Mutating a nanobody against TnpV

The target is the TnpV protein from Pseudoflavonifractor, possibly a single domain of it: MQPLTTREGTGYVLSPERYDAGVNRLGALERMWADLEARQAAIPGELQALREAGKEKTVKFRELMAEKLTNAAILSALERAERWG

The starting binder is a nanobody, numbered sequentially along its chain: QVQLQESGGGLVQAGGSLRLSCAVSGSISSNVDFDWYRQAPGKQRELVASLLSGGSTRYADSVKGRFTITRDNAKNTVYLQMNSLKPEDTAVYYCHAPDWDPDTGRIGDKYWGQGTQVTVSS

Computed backbone of the complex, before any changes:
Amino acid sequence: MQPLTTREGTGYVLSPERYDAGVNRLGALERMWADLEARQAAIPGELQALREAGKEKTVKFRELMAEKLTNAAILSALERAERWG
Amino acid sequence: QVQLQESGGGLVQAGGSLRLSCAVSGSISSNVDFDWYRQAPGKQRELVASLLSGGSTRYADSVKGRFTITRDNAKNTVYLQMNSLKPEDTAVYYCHAPDWDPDTGRIGDKYWGQGTQVTVSS
Repeated sequence: MQPLTTREGTGYVLSPERYDAGVNRLGALERMWADLEARQAAIPGELQALREAGKEKTVKFRELMAEKLTNAAILSALERAERWG
Repeated sequence: QVQLQESGGGLVQAGGSLRLSCAVSGSISSNVDFDWYRQAPGKQRELVASLLSGGSTRYADSVKGRFTITRDNAKNTVYLQMNSLKPEDTAVYYCHAPDWDPDTGRIGDKYWGQGTQVTVSS
């Protein structure tokens, strides 16, 4: 990833020439974050439905579990970046 | 349910050392982060150290080279070794970890200890 910002003191700066690119990159990252959160909110219900149908030993169930863990790891990395700044 | 208990705080002269302990009770996955935060009077709580789930560590610039976070899995305890202490390190220190539930896939509420006071006199 090519950086658009420069570290300055305890914060970051963005030159005027990079403003549109910076806003668009931030918007794309914010959308990805929101989509991951929405998916993580939905997956437990899908898993529960499979459990109630007696289908927790199926490939579908294992794929949902793997997706859940992958998404949680991505969200954890995003939260690390935000809390460390 | 996870509980965190800090210990090891106290009064120490500038230049001295302390080791803080965070005893972890309950079932917690090895794939979660552990953090140490501190809060001085009248200031916001600040993140000072993390032991990341992959085993790497990260430190705030103000403590880098002086503080070391480690984990003893046999004792289920996380440590913060604090060397070359300064009066500016005076704060209540908190252990922090997120809850991880592999069955639901939710990152649960983050867990906090009750804090331990560190006072560094000049």

All structures and binding effects described here are predicted by computer, not measured in a laboratory.

What happens when the starting binder takes D35G in CDR1, S50R in CDR2 and G105R in CDR3?

Prediction: Computed binding goes down. Neither the starting design nor this variant can be placed reliably on the target, so contacts cannot explain the decline. The starting design is still the incumbent, the best design so far.

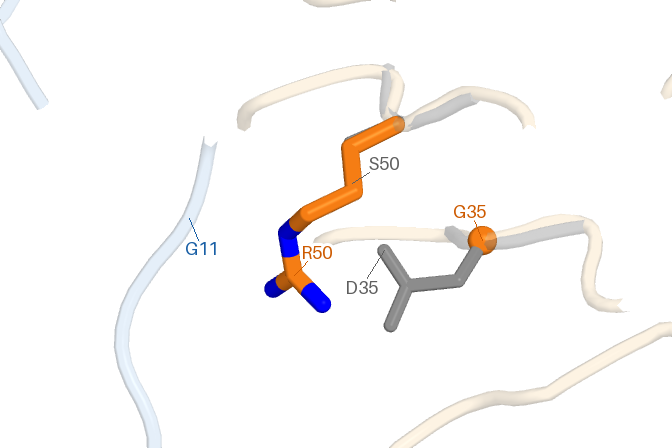
The binder's S50R and D35G near target G11, with the old binder laid onto the new pose; in close-ups, old side chains are gray, new ones orange and target residues blue. Here and below, any dashes link polar atoms that lie close in one sampled model; some don't hold up in repeat predictions, and the text doesn't count them.

How does the binder fare with L52Y in CDR2 and with P98I and W100M in CDR3?

Prediction: It is predicted to bind far better. A credible pose emerges, in which Y52 lies against target R80 and hydrogen-bonds to target W84, I98 rests on target R83, and M100 meets target S76. Aromatic and aliphatic side chains plausibly suit the flat tips and long stems of these arginines. The three mutations share the credit, and all pass into the new incumbent.

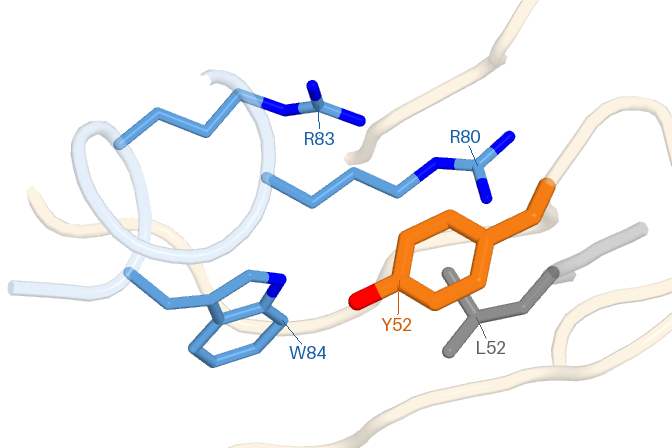
The binder's L52Y with target R80, R83 and W84.

What comes of Y52R and S53G in CDR2, together with G105T in CDR3?

Prediction: The variant underperforms in silico and is dropped. R52 still touches target R80, but it brings like charges together and lacks the tyrosine's hydrogen bond to target W84. G53 gives up the serine's hydrogen bond to R80, while position 105 only grazes the target with either residue. Other contacts shift too, and binder D33 no longer leans on target R83. Repulsion and lost hydrogen bonds are likely causes, though their shares are unknown.

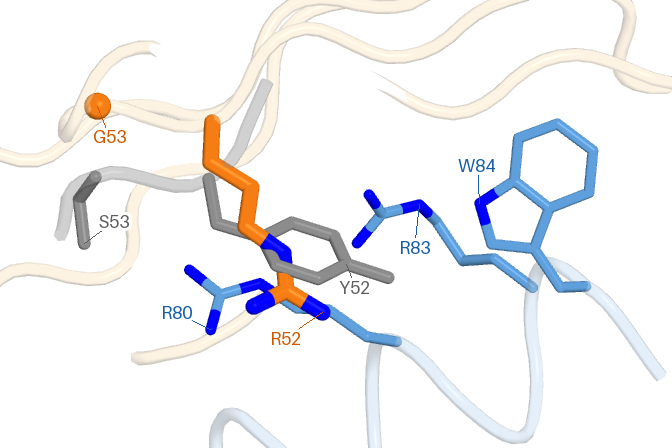
The binder's Y52R and S53G with target R80, R83 and W84.

What is the effect of Y52F and R58K, both in CDR2?

Prediction: Computed binding is about level, and the incumbent stays. F52 cannot make the tyrosine's hydrogen bond, but its ring contacts both R80 and W84 of the target. K58 lies against W84 as the arginine did. Two CDR3 contacts, with target Q40 and E79, disappear. The result suggests that the ring at position 52 matters more than its hydroxyl.

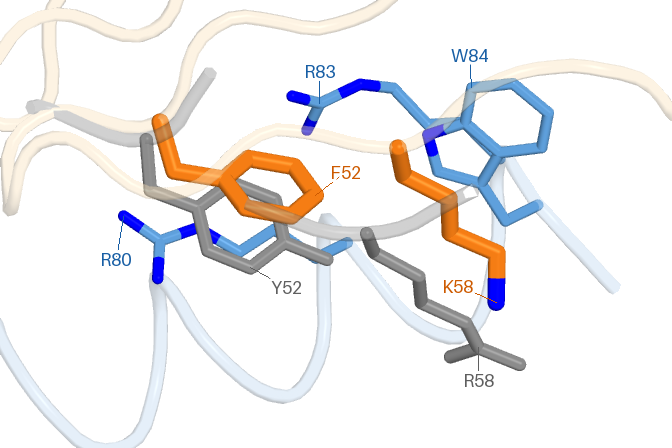
The binder's Y52F and R58K with target R80, R83 and W84.

Where do N31F in CDR1 and T104G in CDR3 leave the design?

Prediction: The pair is predicted to stabilize the complex. N31 had no lasting contact, whereas F31 settles against target L69, a natural hydrophobic partner. Position 104 loses its backbone hydrogen bond to target Q40. Elsewhere, binder M100 gains target L75 and binder I107 leaves target E79. Added nonpolar contact may outweigh the losses, although a more flexible CDR3 could also contribute. Both mutations are carried forward.

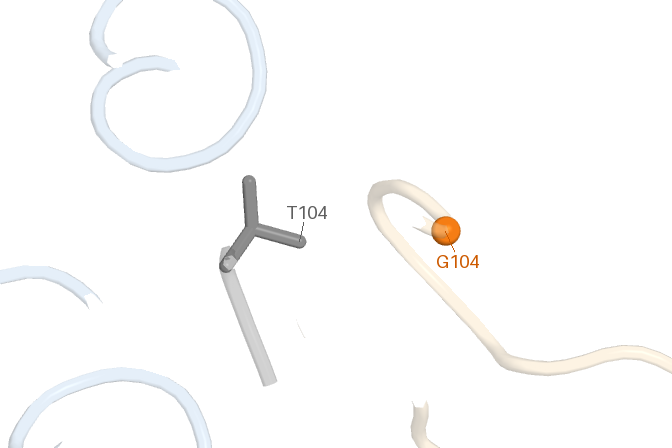
The binder's T104G, with the old binder laid onto the new pose and no target residue near enough to draw.

What does I107P do in CDR3?

Prediction: It is roughly equal to the incumbent by the score and is not kept. The isoleucine only skims target E37, and the proline only skims target L75. With so little contact either way, there is probably little to gain or lose.

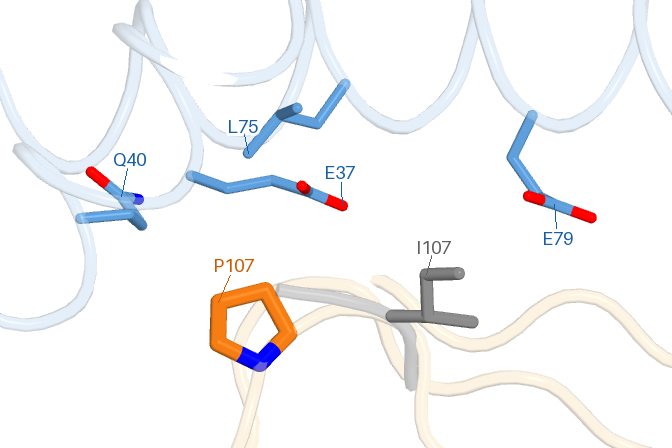
The binder's I107P with target E37, Q40, L75 and E79.

And R58K in CDR2, this time alone?

Prediction: The predicted stability of the complex hardly changes. Lysine, like arginine, offers a long, positively charged side chain that can lie against the ring of target W84. The two appear interchangeable here, and the incumbent retains R58.

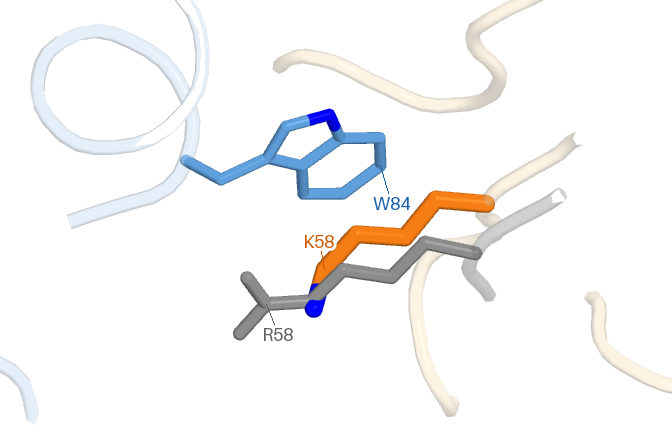
The binder's R58K with target W84.

How does the complex respond to G54N in CDR2?

Prediction: The variant performs much like the incumbent in silico. Neither glycine nor asparagine keeps up a contact with the target, so the added amide seems to have no partner there. G54 remains.

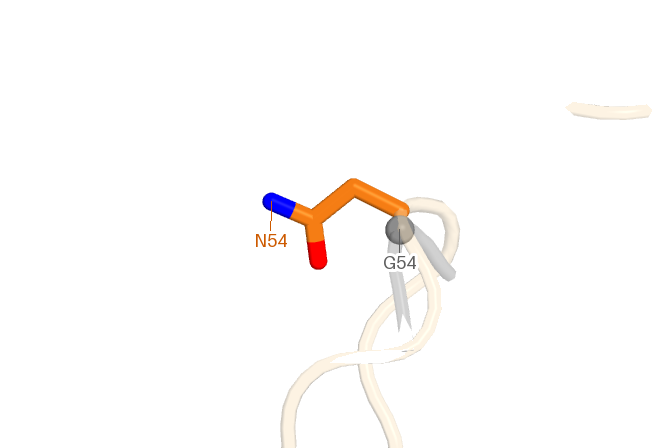
The binder's G54N, with no target residue near enough to draw.

What follows from combining S50F in CDR2 with I107V in CDR3?

Prediction: The variant is predicted to bind far worse, and it no longer has a dependable pose. In the incumbent, the small S50 sits against target W84 and hydrogen-bonds to it, while I107 merely brushes target E37. Since position 107 tolerated proline, suspicion falls on the phenylalanine, which cannot make that hydrogen bond and may crowd the tryptophan. This is an inference, and both mutations are discarded.

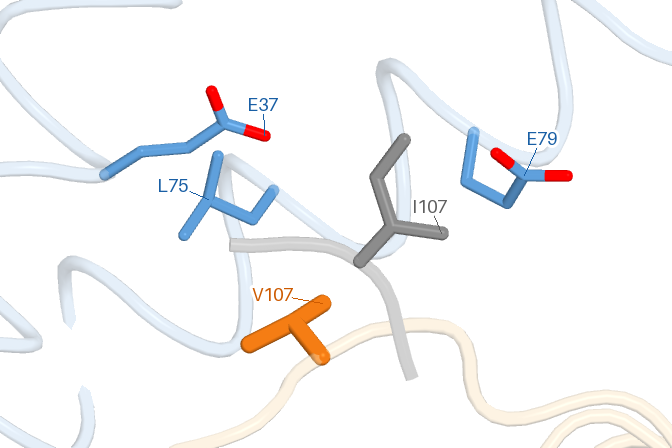
The binder's I107V with target E37, L75 and E79, the variant laid onto the earlier design's pose.

What about S53E and R58F, both in CDR2?

Prediction: This design is inferior by the score, so the incumbent stands. A glutamate might seem a good match for target R80, but E53 hardly reaches it, and the serine's hydrogen bond is gone. F58 still contacts target W84, though without the charge that arginine and lysine offer its ring. Either loss could be responsible.

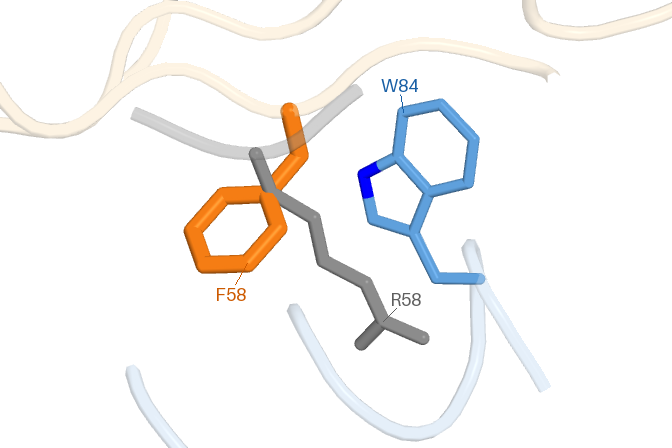
The binder's R58F with target W84.

How do R58E in CDR2 and M100W in CDR3 compare with the incumbent?

Prediction: They are predicted to destabilize the complex and are left behind. E58 stays against target W84 and adds a salt bridge to target R80. W100 keeps the methionine's contacts with target L75, S76 and E79 and adds A72. However, binder D33 loses its salt bridges to target R80 and R83, hydrogen-bonding to S76 instead, and binder S53 loses its hydrogen bond to R80. Binder D101 gains contact with target K68, but the additions apparently fail to repay the disruption around the arginines.

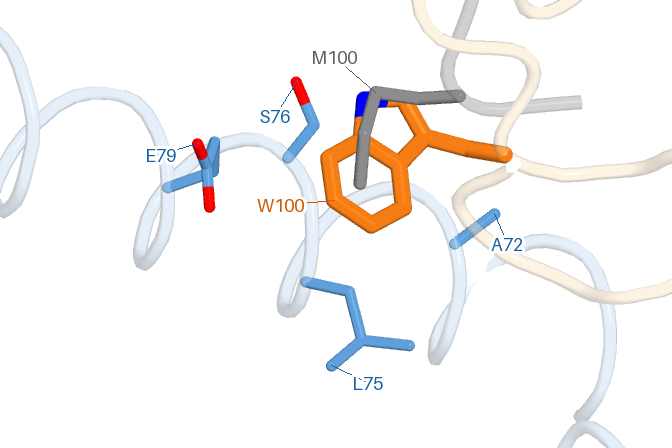
The binder's M100W with target A72, L75, S76 and E79.

What does G108Y do in CDR3?

Prediction: Computed binding goes up. The glycine had no sustained contact, whereas the tyrosine hydrogen-bonds to target E37, whose carboxylate is a good acceptor. Neighbouring I107 now rests on target E37 and A41, and binder F31 gains target S76. The benefit belongs to this one mutation, perhaps through both the new bond and a better seated loop. Y108 joins the incumbent.

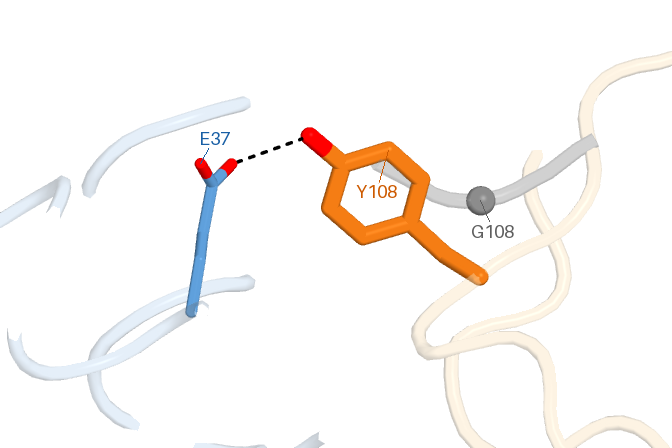
The binder's G108Y with target E37.

What is the outcome of I98G in CDR3?

Prediction: The binder is predicted to bind worse. I98 lay against target E79 and R83, and glycine has no side chain to take its place. The surroundings rearrange: binder F31 and M100 both leave target S76, M100 gains A72, and the salt bridge to target K68 passes from binder D101 to D103. The isoleucine probably both covers the stems of two charged residues and steadies the loop, and it is retained.

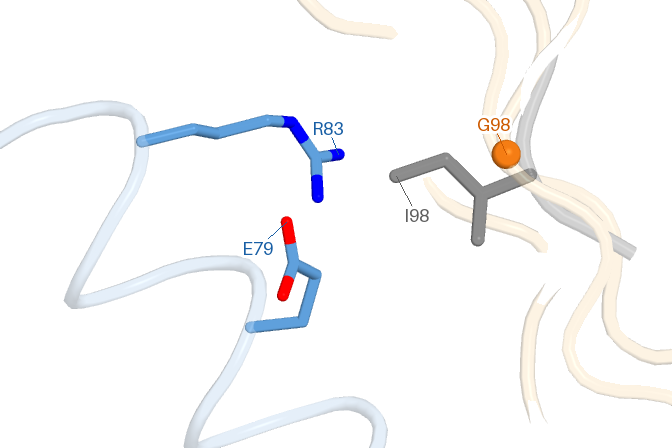
The binder's I98G with target E79 and R83.

What happens with one mutation in each loop, D33N in CDR1, Y52D in CDR2 and K110T in CDR3?

Prediction: The variant underperforms by a wide margin in silico and is rejected. Neutral N33 trades salt bridges with target R80 and R83 for a hydrogen bond to target S76. D52 forms its own salt bridge to R80 but lacks the ring and the hydrogen bond to target W84. T110 loses the lysine's salt bridge to target E79. Binder D35 also slips off R83, which gains a hydrogen bond from binder Y37. The cost probably reflects several of these losses together.

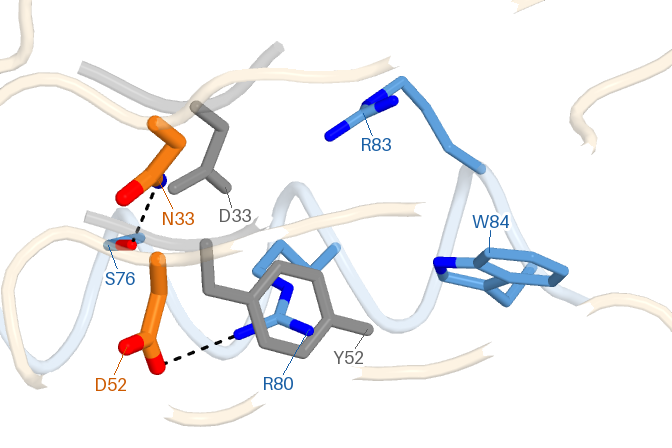
The binder's D33N and Y52D with target S76, R80, R83 and W84.

How does K110Y in CDR3 fare on its own?

Prediction: It is predicted to bind about as well as the incumbent, which keeps K110. The salt bridge to target E79 disappears, and the tyrosine makes only glancing contact with that residue. This ion pair thus seems dispensable, which points toward positions 33 and 52 as the larger problem in the previous trial.

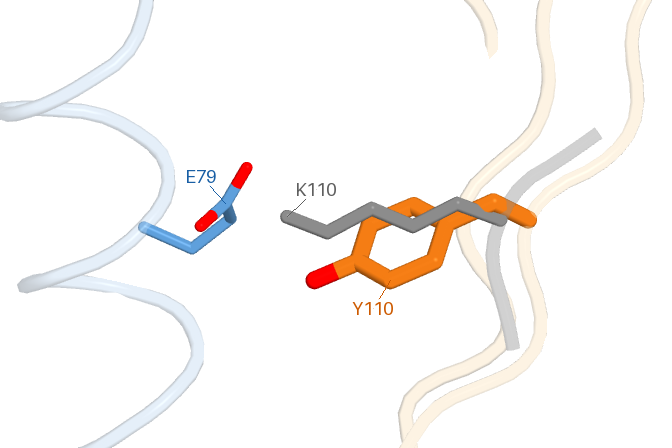
The binder's K110Y with target E79.

What results from D35E in CDR1 with Y52K and Y59F in CDR2?

Prediction: Computed binding falls steeply, and no trustworthy pose remains. In the incumbent, D35 forms a salt bridge with target R83, Y52 engages target R80 and W84, and Y59 scarcely meets W84. Lysine at 52 would remove the ring and put a positive charge near R80, as arginine did earlier. Glutamate at 35 keeps the charge but may be too long. Without a pose these explanations are tentative, and none of the mutations is kept.

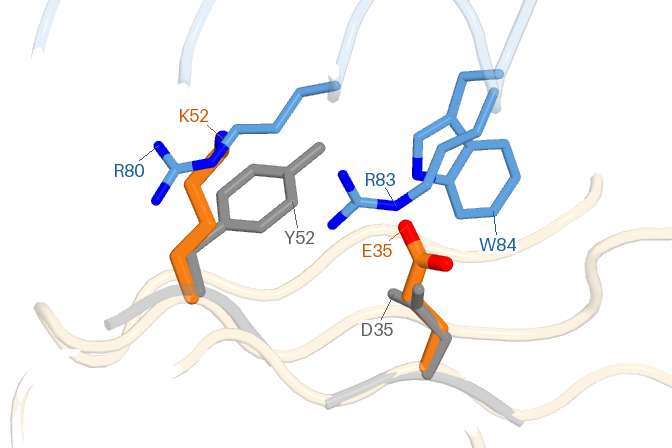
The binder's Y52K and D35E with target R80, R83 and W84, the variant laid onto the earlier design's pose.

What does the binder make of D33N in CDR1 with S50Q and Y52F in CDR2?

Prediction: The combination is far inferior by the score and cannot be positioned reliably, so it is dropped. It removes the charge that paired D33 with target R80 and R83, and it alters both S50 and Y52, which hydrogen-bonded to target W84. Because F52 was tolerated earlier, the lost charge and the larger residue at 50 are likelier causes, though this trial cannot separate them.

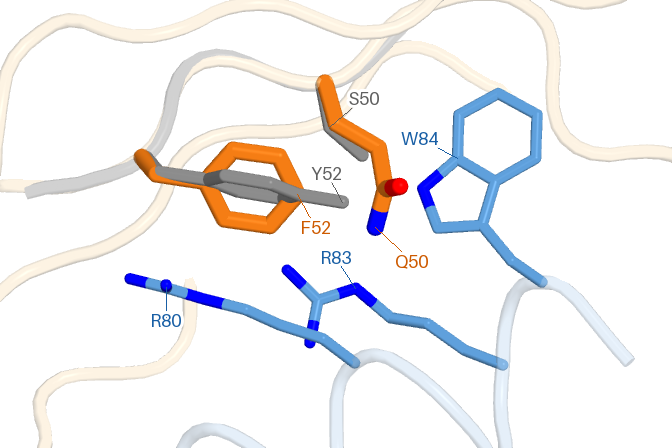
The binder's Y52F and S50Q with target R80, R83 and W84, the variant laid onto the earlier design's pose.

The best design overall carries N31F, L52Y, P98I, W100M, T104G and G108Y. It is predicted to bind far better than the start, and its modelled interface is moderately confident. Its sequence is: QVQLQESGGGLVQAGGSLRLSCAVSGSISSFVDFDWYRQAPGKQRELVASLYSGGSTRYADSVKGRFTITRDNAKNTVYLQMNSLKPEDTAVYYCHAIDMDPDGGRIYDKYWGQGTQVTVSS

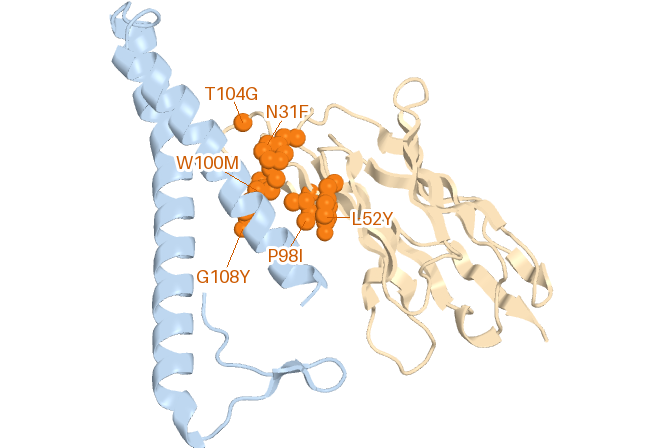
The whole final complex, with the target pale blue, the binder pale orange and the side chains that differ from the start as orange spheres.

What does this target want from a binder?

The predictions favor a close fit around R80, R83 and W84 on the target's helical surface. On the binder, that means aspartates at 33 and 35 to pair with the arginines, an aromatic ring at 52, and small serines at 50 and 53 to hydrogen-bond with W84 and R80. Arginine or lysine at 58 lies against W84, with framework L47 touching both W84 and R83. Much of this rests on combined mutations, so individual contributions are uncertain.

The best supported single choices are isoleucine at 98, against target E79 and R83, and tyrosine at 108, bonded to target E37. The favored design also covers target A72, A73, L75 and S76 with the nonpolar F31 and M100, and pairs D101 with target K68. Binder positions 54, 107 and 110 each tolerated a substitution.

The predictions argue against glycine at 98 and, less directly, against a charged residue at 52, a larger one at 50 or a neutral one at 33. They also caution against new contacts that come at the expense of the existing network around the target's two arginines.